Interviewer: What surface does this antibody Fv cover on its target, a class I SAM-dependent methyltransferase from an unclassified Fibrobacter?

The target is: MDNAFDVVVIANALHIIPEPSKALAEIRRVLKDDGILIAPNFIFPADGKRNLWQKLLSLVGVRFAHEWTEDEYKSFLKGNGWTITENCVIKVRIDLAYVECRK

The starting Fv is: VH: EVQLVQSGAEVKKPGSSVKVSCKASGYTFIVYDMHWVRQAPGQGLEWIGEIFPFLDETKYNQKFKDRATLTVDKSTSTAYMELSSLRSEDTAVYYCARSDFLPFLNEGEVWGQGTLVTVSS VL: DIQMTQSPSSVSASVGDRVTITCKASQSIHMALAWYQQKPGKSPKLLIYKLFNLQSGVPSRFSDSGSGTDFTLTISSLQPEDFATYFCQQFVNYTLTFGGGTKVEIK

Designer: The heavy chain covers a hydrophobic helical face, including L52, L56 and V60, and loop residues F42, R93 and I94. The light chain lies over strands bearing I38, I90 and Y98. Target residues have no prefix, while H: and L: mark the heavy and light chains, each numbered sequentially. All structures and outcomes here are computed, not measured.

Interviewer: Where does H:V31->N with H:F101->D land relative to the parent, our best design so far?

Designer: Far below it, in the prediction. H:V31 and H:F101 both cover L56 and V60, so polar replacements probably leave that greasy patch poorly matched. The candidate has no reliable pose to confirm this.

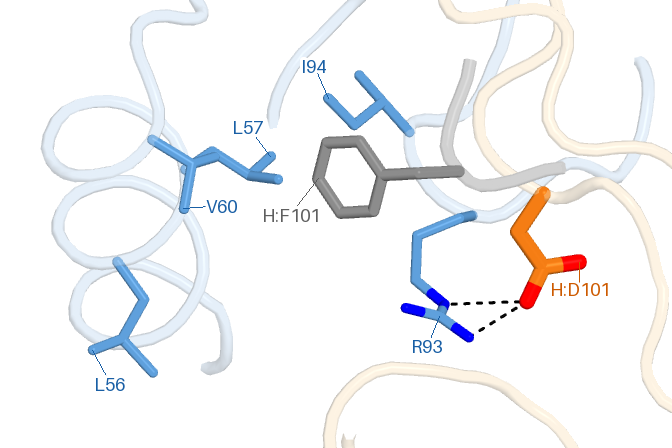
H:F101->D beside L56, L57, V60, R93 and I94, with the old side chain gray, the new one orange and target residues blue. Each close-up shows one of several predicted models, with close polar atoms joined by dashes; some don't hold up in repeat predictions, and the text doesn't count them.

Interviewer: Is L:V92->L expected to enhance or reduce affinity?

Designer: It is expected to enhance it, and becomes the parent. The valine has no stable contact, whereas the leucine forms a backbone-to-backbone hydrogen bond with K91, although L:Y94 loses its bond to D95. The side chain may help by repositioning the loop.

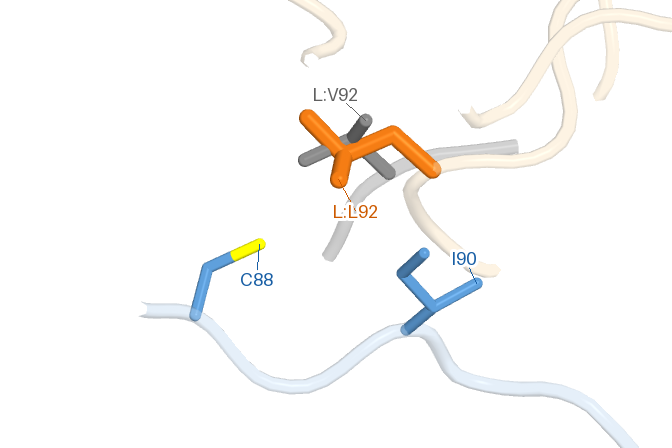
L:V92->L near C88 and I90.

Interviewer: What is the net effect of H:V31->Y, H:L55->F, H:F101->P and H:L102->I?

Designer: A predicted gain in binding, and all four carry forward. H:Y31 keeps the valine's partners. H:F55 rests against L52 and W53, where leucine only grazes L52. H:P101 gives up L57 and V60 but gains W53 and a backbone hydrogen bond with I94, while H:I102 picks up L57. H:E57 also gains a salt bridge with K49. The helix seems better covered, but no single mutation can take the credit.

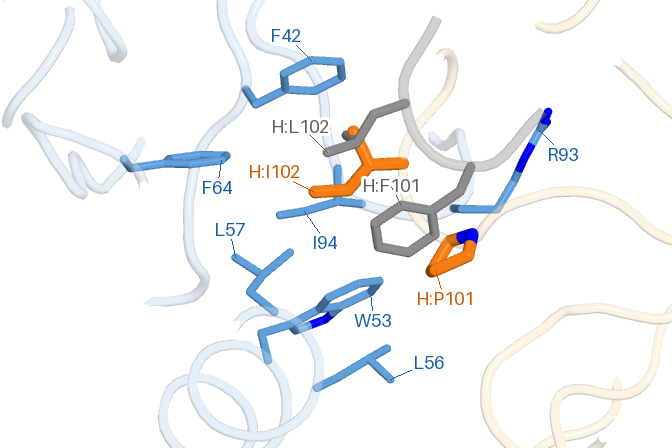
H:F101->P and H:L102->I among F42, W53, L56, L57 and I94.

Interviewer: Could H:S99->D boost binding?

Designer: No, predicted binding stays level, so the parent stands. The serine has no lasting contact and the aspartate only brushes R93, apparently too little for a useful charge pair.

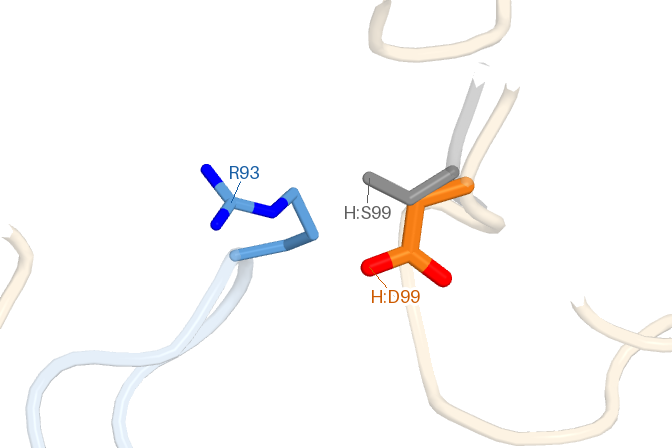
H:S99->D near R93.

Interviewer: Which way do H:Y31->W and L:A32->W shift affinity?

Designer: Sharply downward, by prediction. In the parent, H:Y31 lies on the helix and the small L:A32 sits against I90. Tryptophan may overcrowd either site, but without a dependable pose the cause stays open.

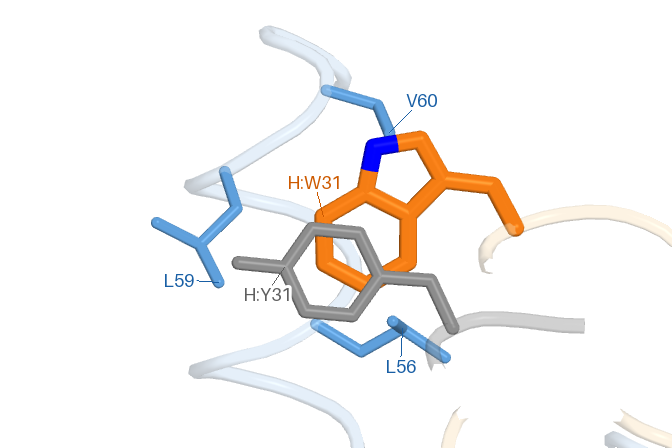
H:Y31->W beside L56, L59 and V60.

Interviewer: How does H:F104->D with L:Y94->D compare with the parent?

Designer: It is predicted to outperform the parent, and replaces it. Neither aromatic holds a steady contact in the parent, whereas H:D104 meets F42 and L:D94 grazes K91. Shedding idle rings may help, but these contacts hardly explain the gain.

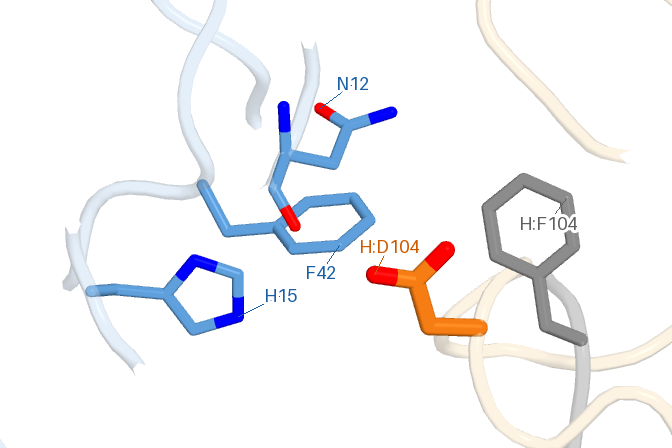
H:F104->D near N12, H15 and F42.

Interviewer: Where does H:D104->S with L:H30->Y land?

Designer: On par in the prediction, so neither is kept. Serine still meets F42, suggesting the charge is dispensable. The tyrosine retains the histidine's contacts with C88 and Y98 but loses E86.

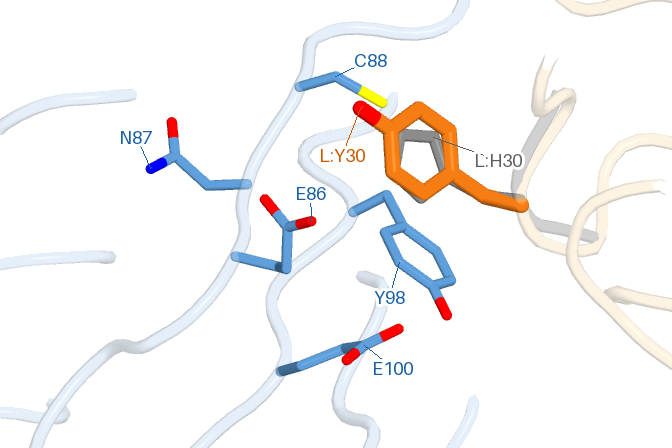
L:H30->Y beside E86, C88 and Y98.

Interviewer: Should H:D104->S with L:F52->M enhance or reduce affinity?

Designer: Neither is expected, and the parent stays. The serine trades F42 for a faint touch on V62, and the methionine meets V92 instead of N12, F42 and L96. This region seems to tolerate alternative packing.

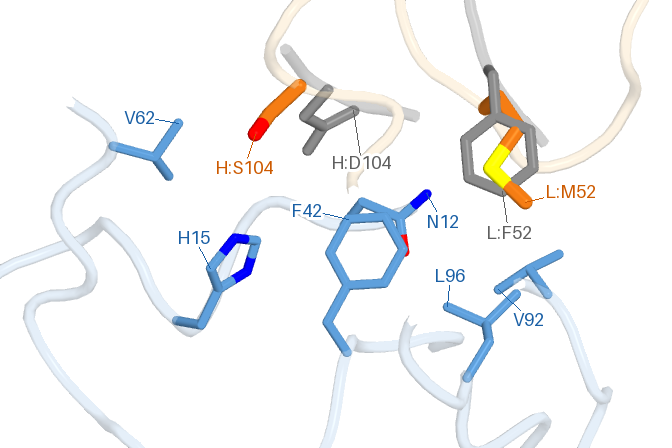
L:F52->M and H:D104->S among N12, F42, V62, V92 and L96.

Interviewer: What is the net effect of H:F52->D and H:F55->I?

Designer: A large predicted loss in binding. H:F52 lies against L56 and R93, and H:F55 against L52 and W53, but neither replacement holds a contact. The salt bridges from H:D33, H:E50 and H:E57 to R93 also vanish, so the rings may help position that charged network.

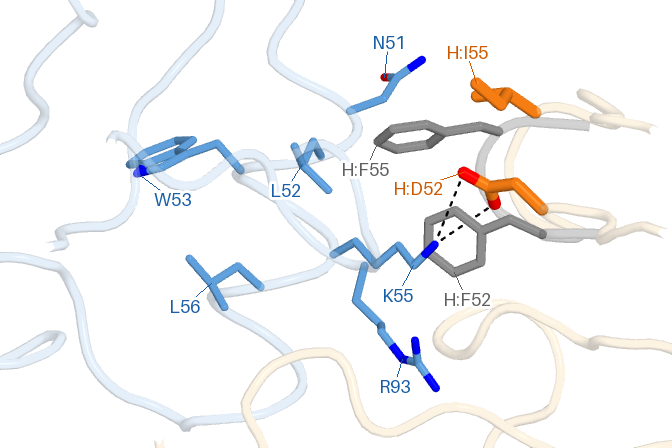
H:F52->D and H:F55->I near L52, W53, L56 and R93.

Interviewer: Could L:M31->L strengthen binding?

Designer: No, modelled binding stays level, and methionine remains. Leucine keeps Y98 but loses I38, which suggests that the I38 contact contributes little.

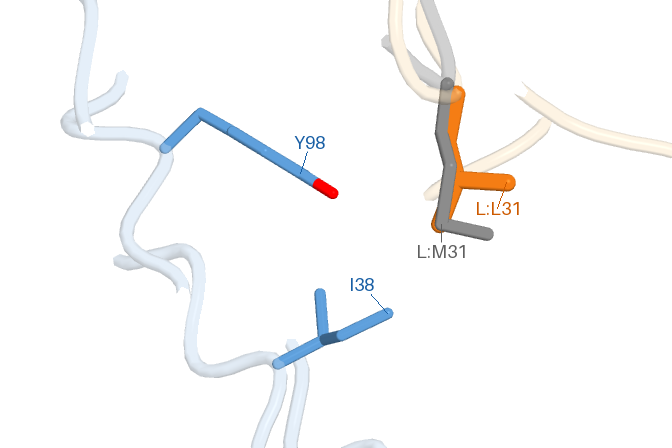
L:M31->L beside I38 and Y98.

Interviewer: In which direction does L:L51->F move affinity?

Designer: In neither, as predicted, so it is not adopted. The ring preserves the P40 contact and the backbone hydrogen bond to N12, and adds A11 and Y98. However, H:P101 and H:I102 both lose W53, perhaps cancelling the benefit.

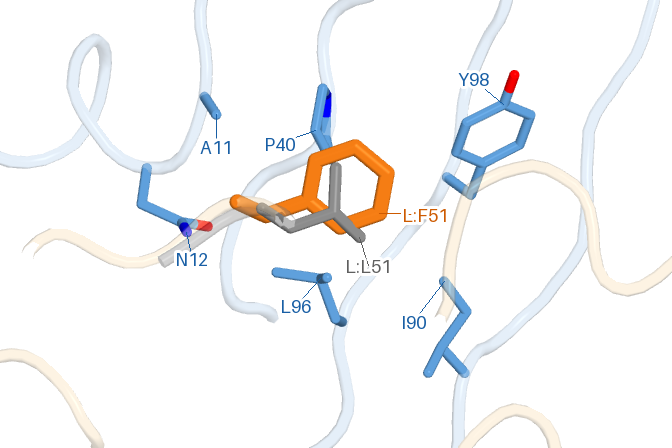
L:L51->F among A11, N12, P40 and Y98.

Interviewer: How does H:Y31->R with H:F55->R compare with the parent?

Designer: Its predicted affinity falls far short. H:R31 keeps V60 but loses L56 and L59, and H:R55 keeps L52 but loses W53. The K49 salt bridge and I94 hydrogen bond go too. Charged, flexible arginines probably cover this hydrophobic helix less well than rings do.

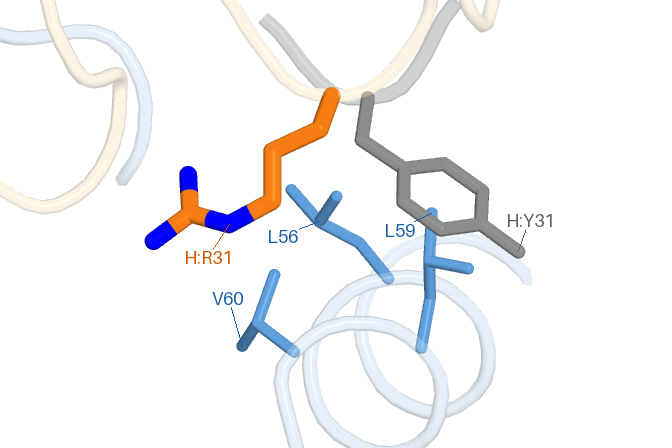
H:Y31->R beside L56, L59 and V60.

Interviewer: Where does H:I51->D with H:F52->Y land?

Designer: It is computed to be on par, leaving the parent unchanged. H:D51 drops a marginal contact with R93, and H:Y52 keeps R93 but loses L56. H:E50 and H:E57 lose their bridges to R93, while H:F54 and H:F55 gain packing that may compensate.

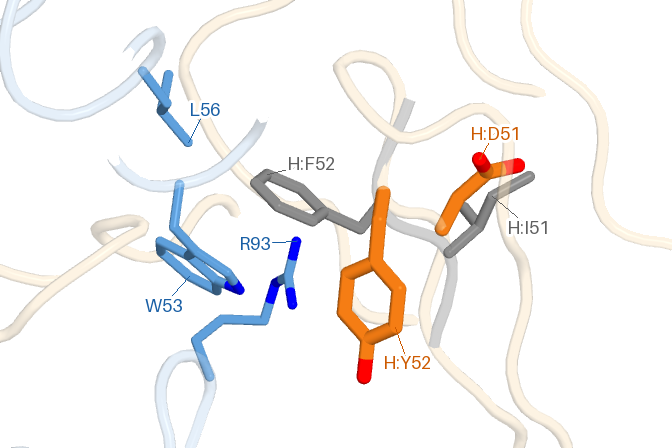
H:F52->Y and H:I51->D near W53, L56 and R93.

Interviewer: Are H:F54->K and H:I102->W expected to enhance or reduce affinity?

Designer: They are expected to reduce it greatly. In the parent, H:F54 covers K55, L56 and L59, and H:I102 nestles among F42, W53, L57 and I94. Lysine might be repelled by K55 and tryptophan might not fit, but no trustworthy pose emerges to distinguish these ideas.

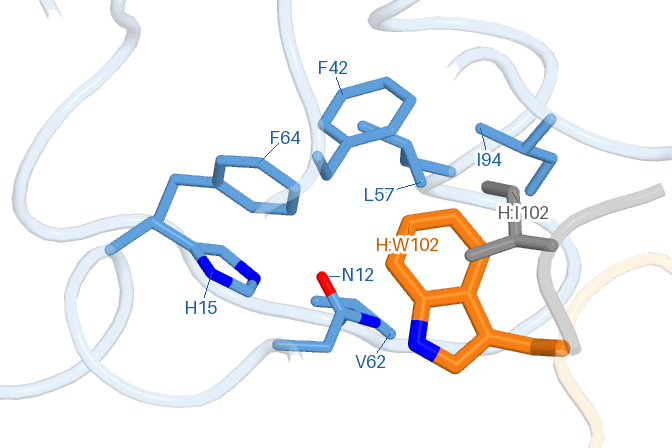
H:I102->W among F42, L57, V62 and I94.

Interviewer: What is the net effect of H:Y31->V and H:D104->F?

Designer: A predicted loss in binding from restoring these starting residues. Valine touches the same helix residues as tyrosine, and H:F104 meets V62 instead of F42. The damage may be indirect, since the K49 bridge disappears and H:P101 loses both W53 and its I94 hydrogen bond.

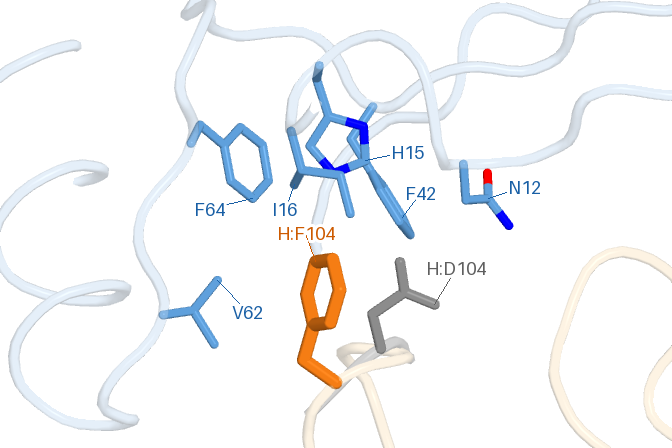
H:D104->F near H15, F42, V62 and F64.

Interviewer: Could H:I102->W with L:N93->W boost binding?

Designer: No, predicted binding drops steeply. H:W102 adds L56 and V60 but abandons F42, and H:E50 loses its bridge to R93. L:W93 merely skims V89 in place of K91. Both candidates containing H:W102 fare badly, hinting that it is too bulky, though neither isolates it.

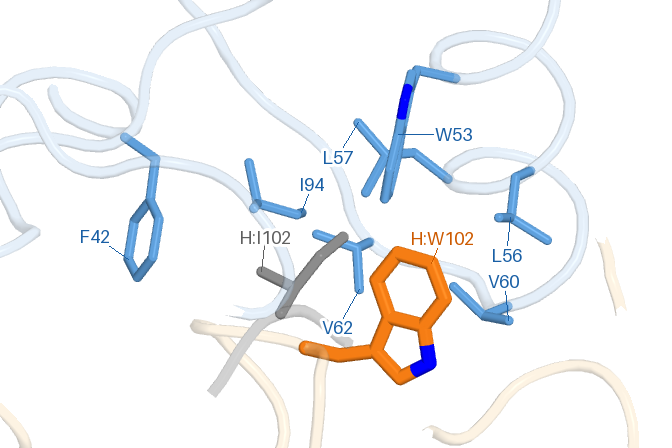
H:I102->W among F42, W53, L56, L57, V60 and I94.

Interviewer: Which way does H:F55->T shift affinity?

Designer: Downward, in the prediction. Threonine keeps L52 but loses W53, as do H:P101 and H:I102, and the K49 bridge breaks. Because this mutation comes alone, it directly supports phenylalanine over threonine here, probably because the ring spans both helix residues.

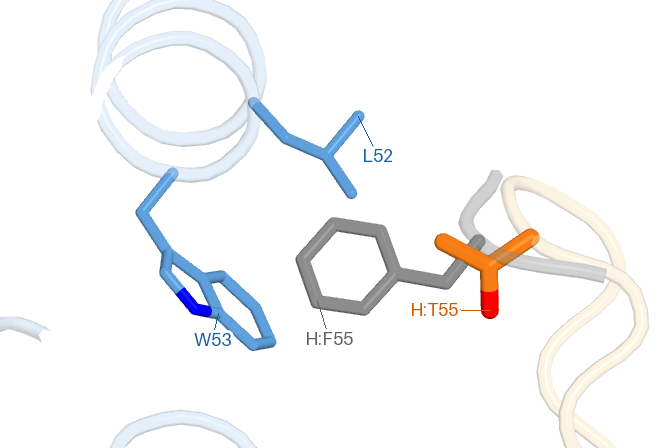
H:F55->T beside L52 and W53.

Interviewer: Which design is best overall?

Designer: The one carrying H:V31->Y, H:L55->F, H:F101->P, H:L102->I, H:F104->D, L:V92->L and L:Y94->D. It is predicted to bind far better than the start, with moderate confidence in its modelled interface.

Its sequence is: VH: EVQLVQSGAEVKKPGSSVKVSCKASGYTFIYYDMHWVRQAPGQGLEWIGEIFPFFDETKYNQKFKDRATLTVDKSTSTAYMELSSLRSEDTAVYYCARSDPIPDLNEGEVWGQGTLVTVSS VL: DIQMTQSPSSVSASVGDRVTITCKASQSIHMALAWYQQKPGKSPKLLIYKLFNLQSGVPSRFSDSGSGTDFTLTISSLQPEDFATYFCQQFLNDTLTFGGGTKVEIK

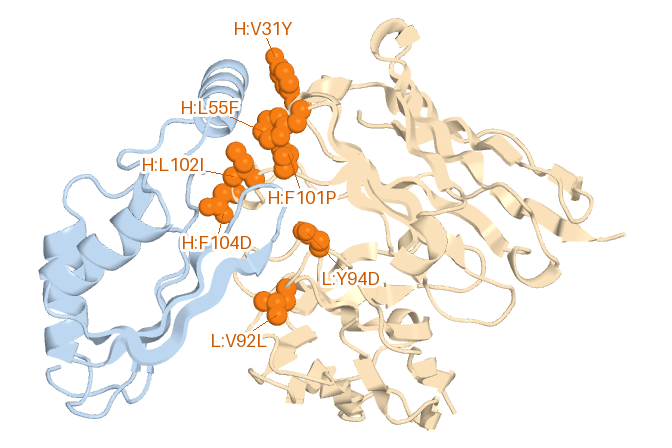
The final complex, with the target pale blue, the binder pale orange and side chains that differ from the start as orange spheres.

Interviewer: What does this target want from a binder?

Designer: The predictions favor aromatics at H:31, H:52, H:54 and H:55 against the hydrophobic helix, with compact H:P101 and H:I102 beside W53 and I94, though most of that evidence comes from combined mutations. Acidic H:D33, H:E50 and H:E57 pair with R93, although not every bridge seems essential. Backbone hydrogen bonds from H:P101 to I94 and from L:L92 to K91 accompany gains, and a small polar residue suits H:104.

The light chain's contacts at L:30, L:31, L:51 and L:52 tolerate the substitutions tried. The predictions disfavor polar or charged replacements facing the helix, and combinations that put tryptophan at compact sites such as H:102 or L:32.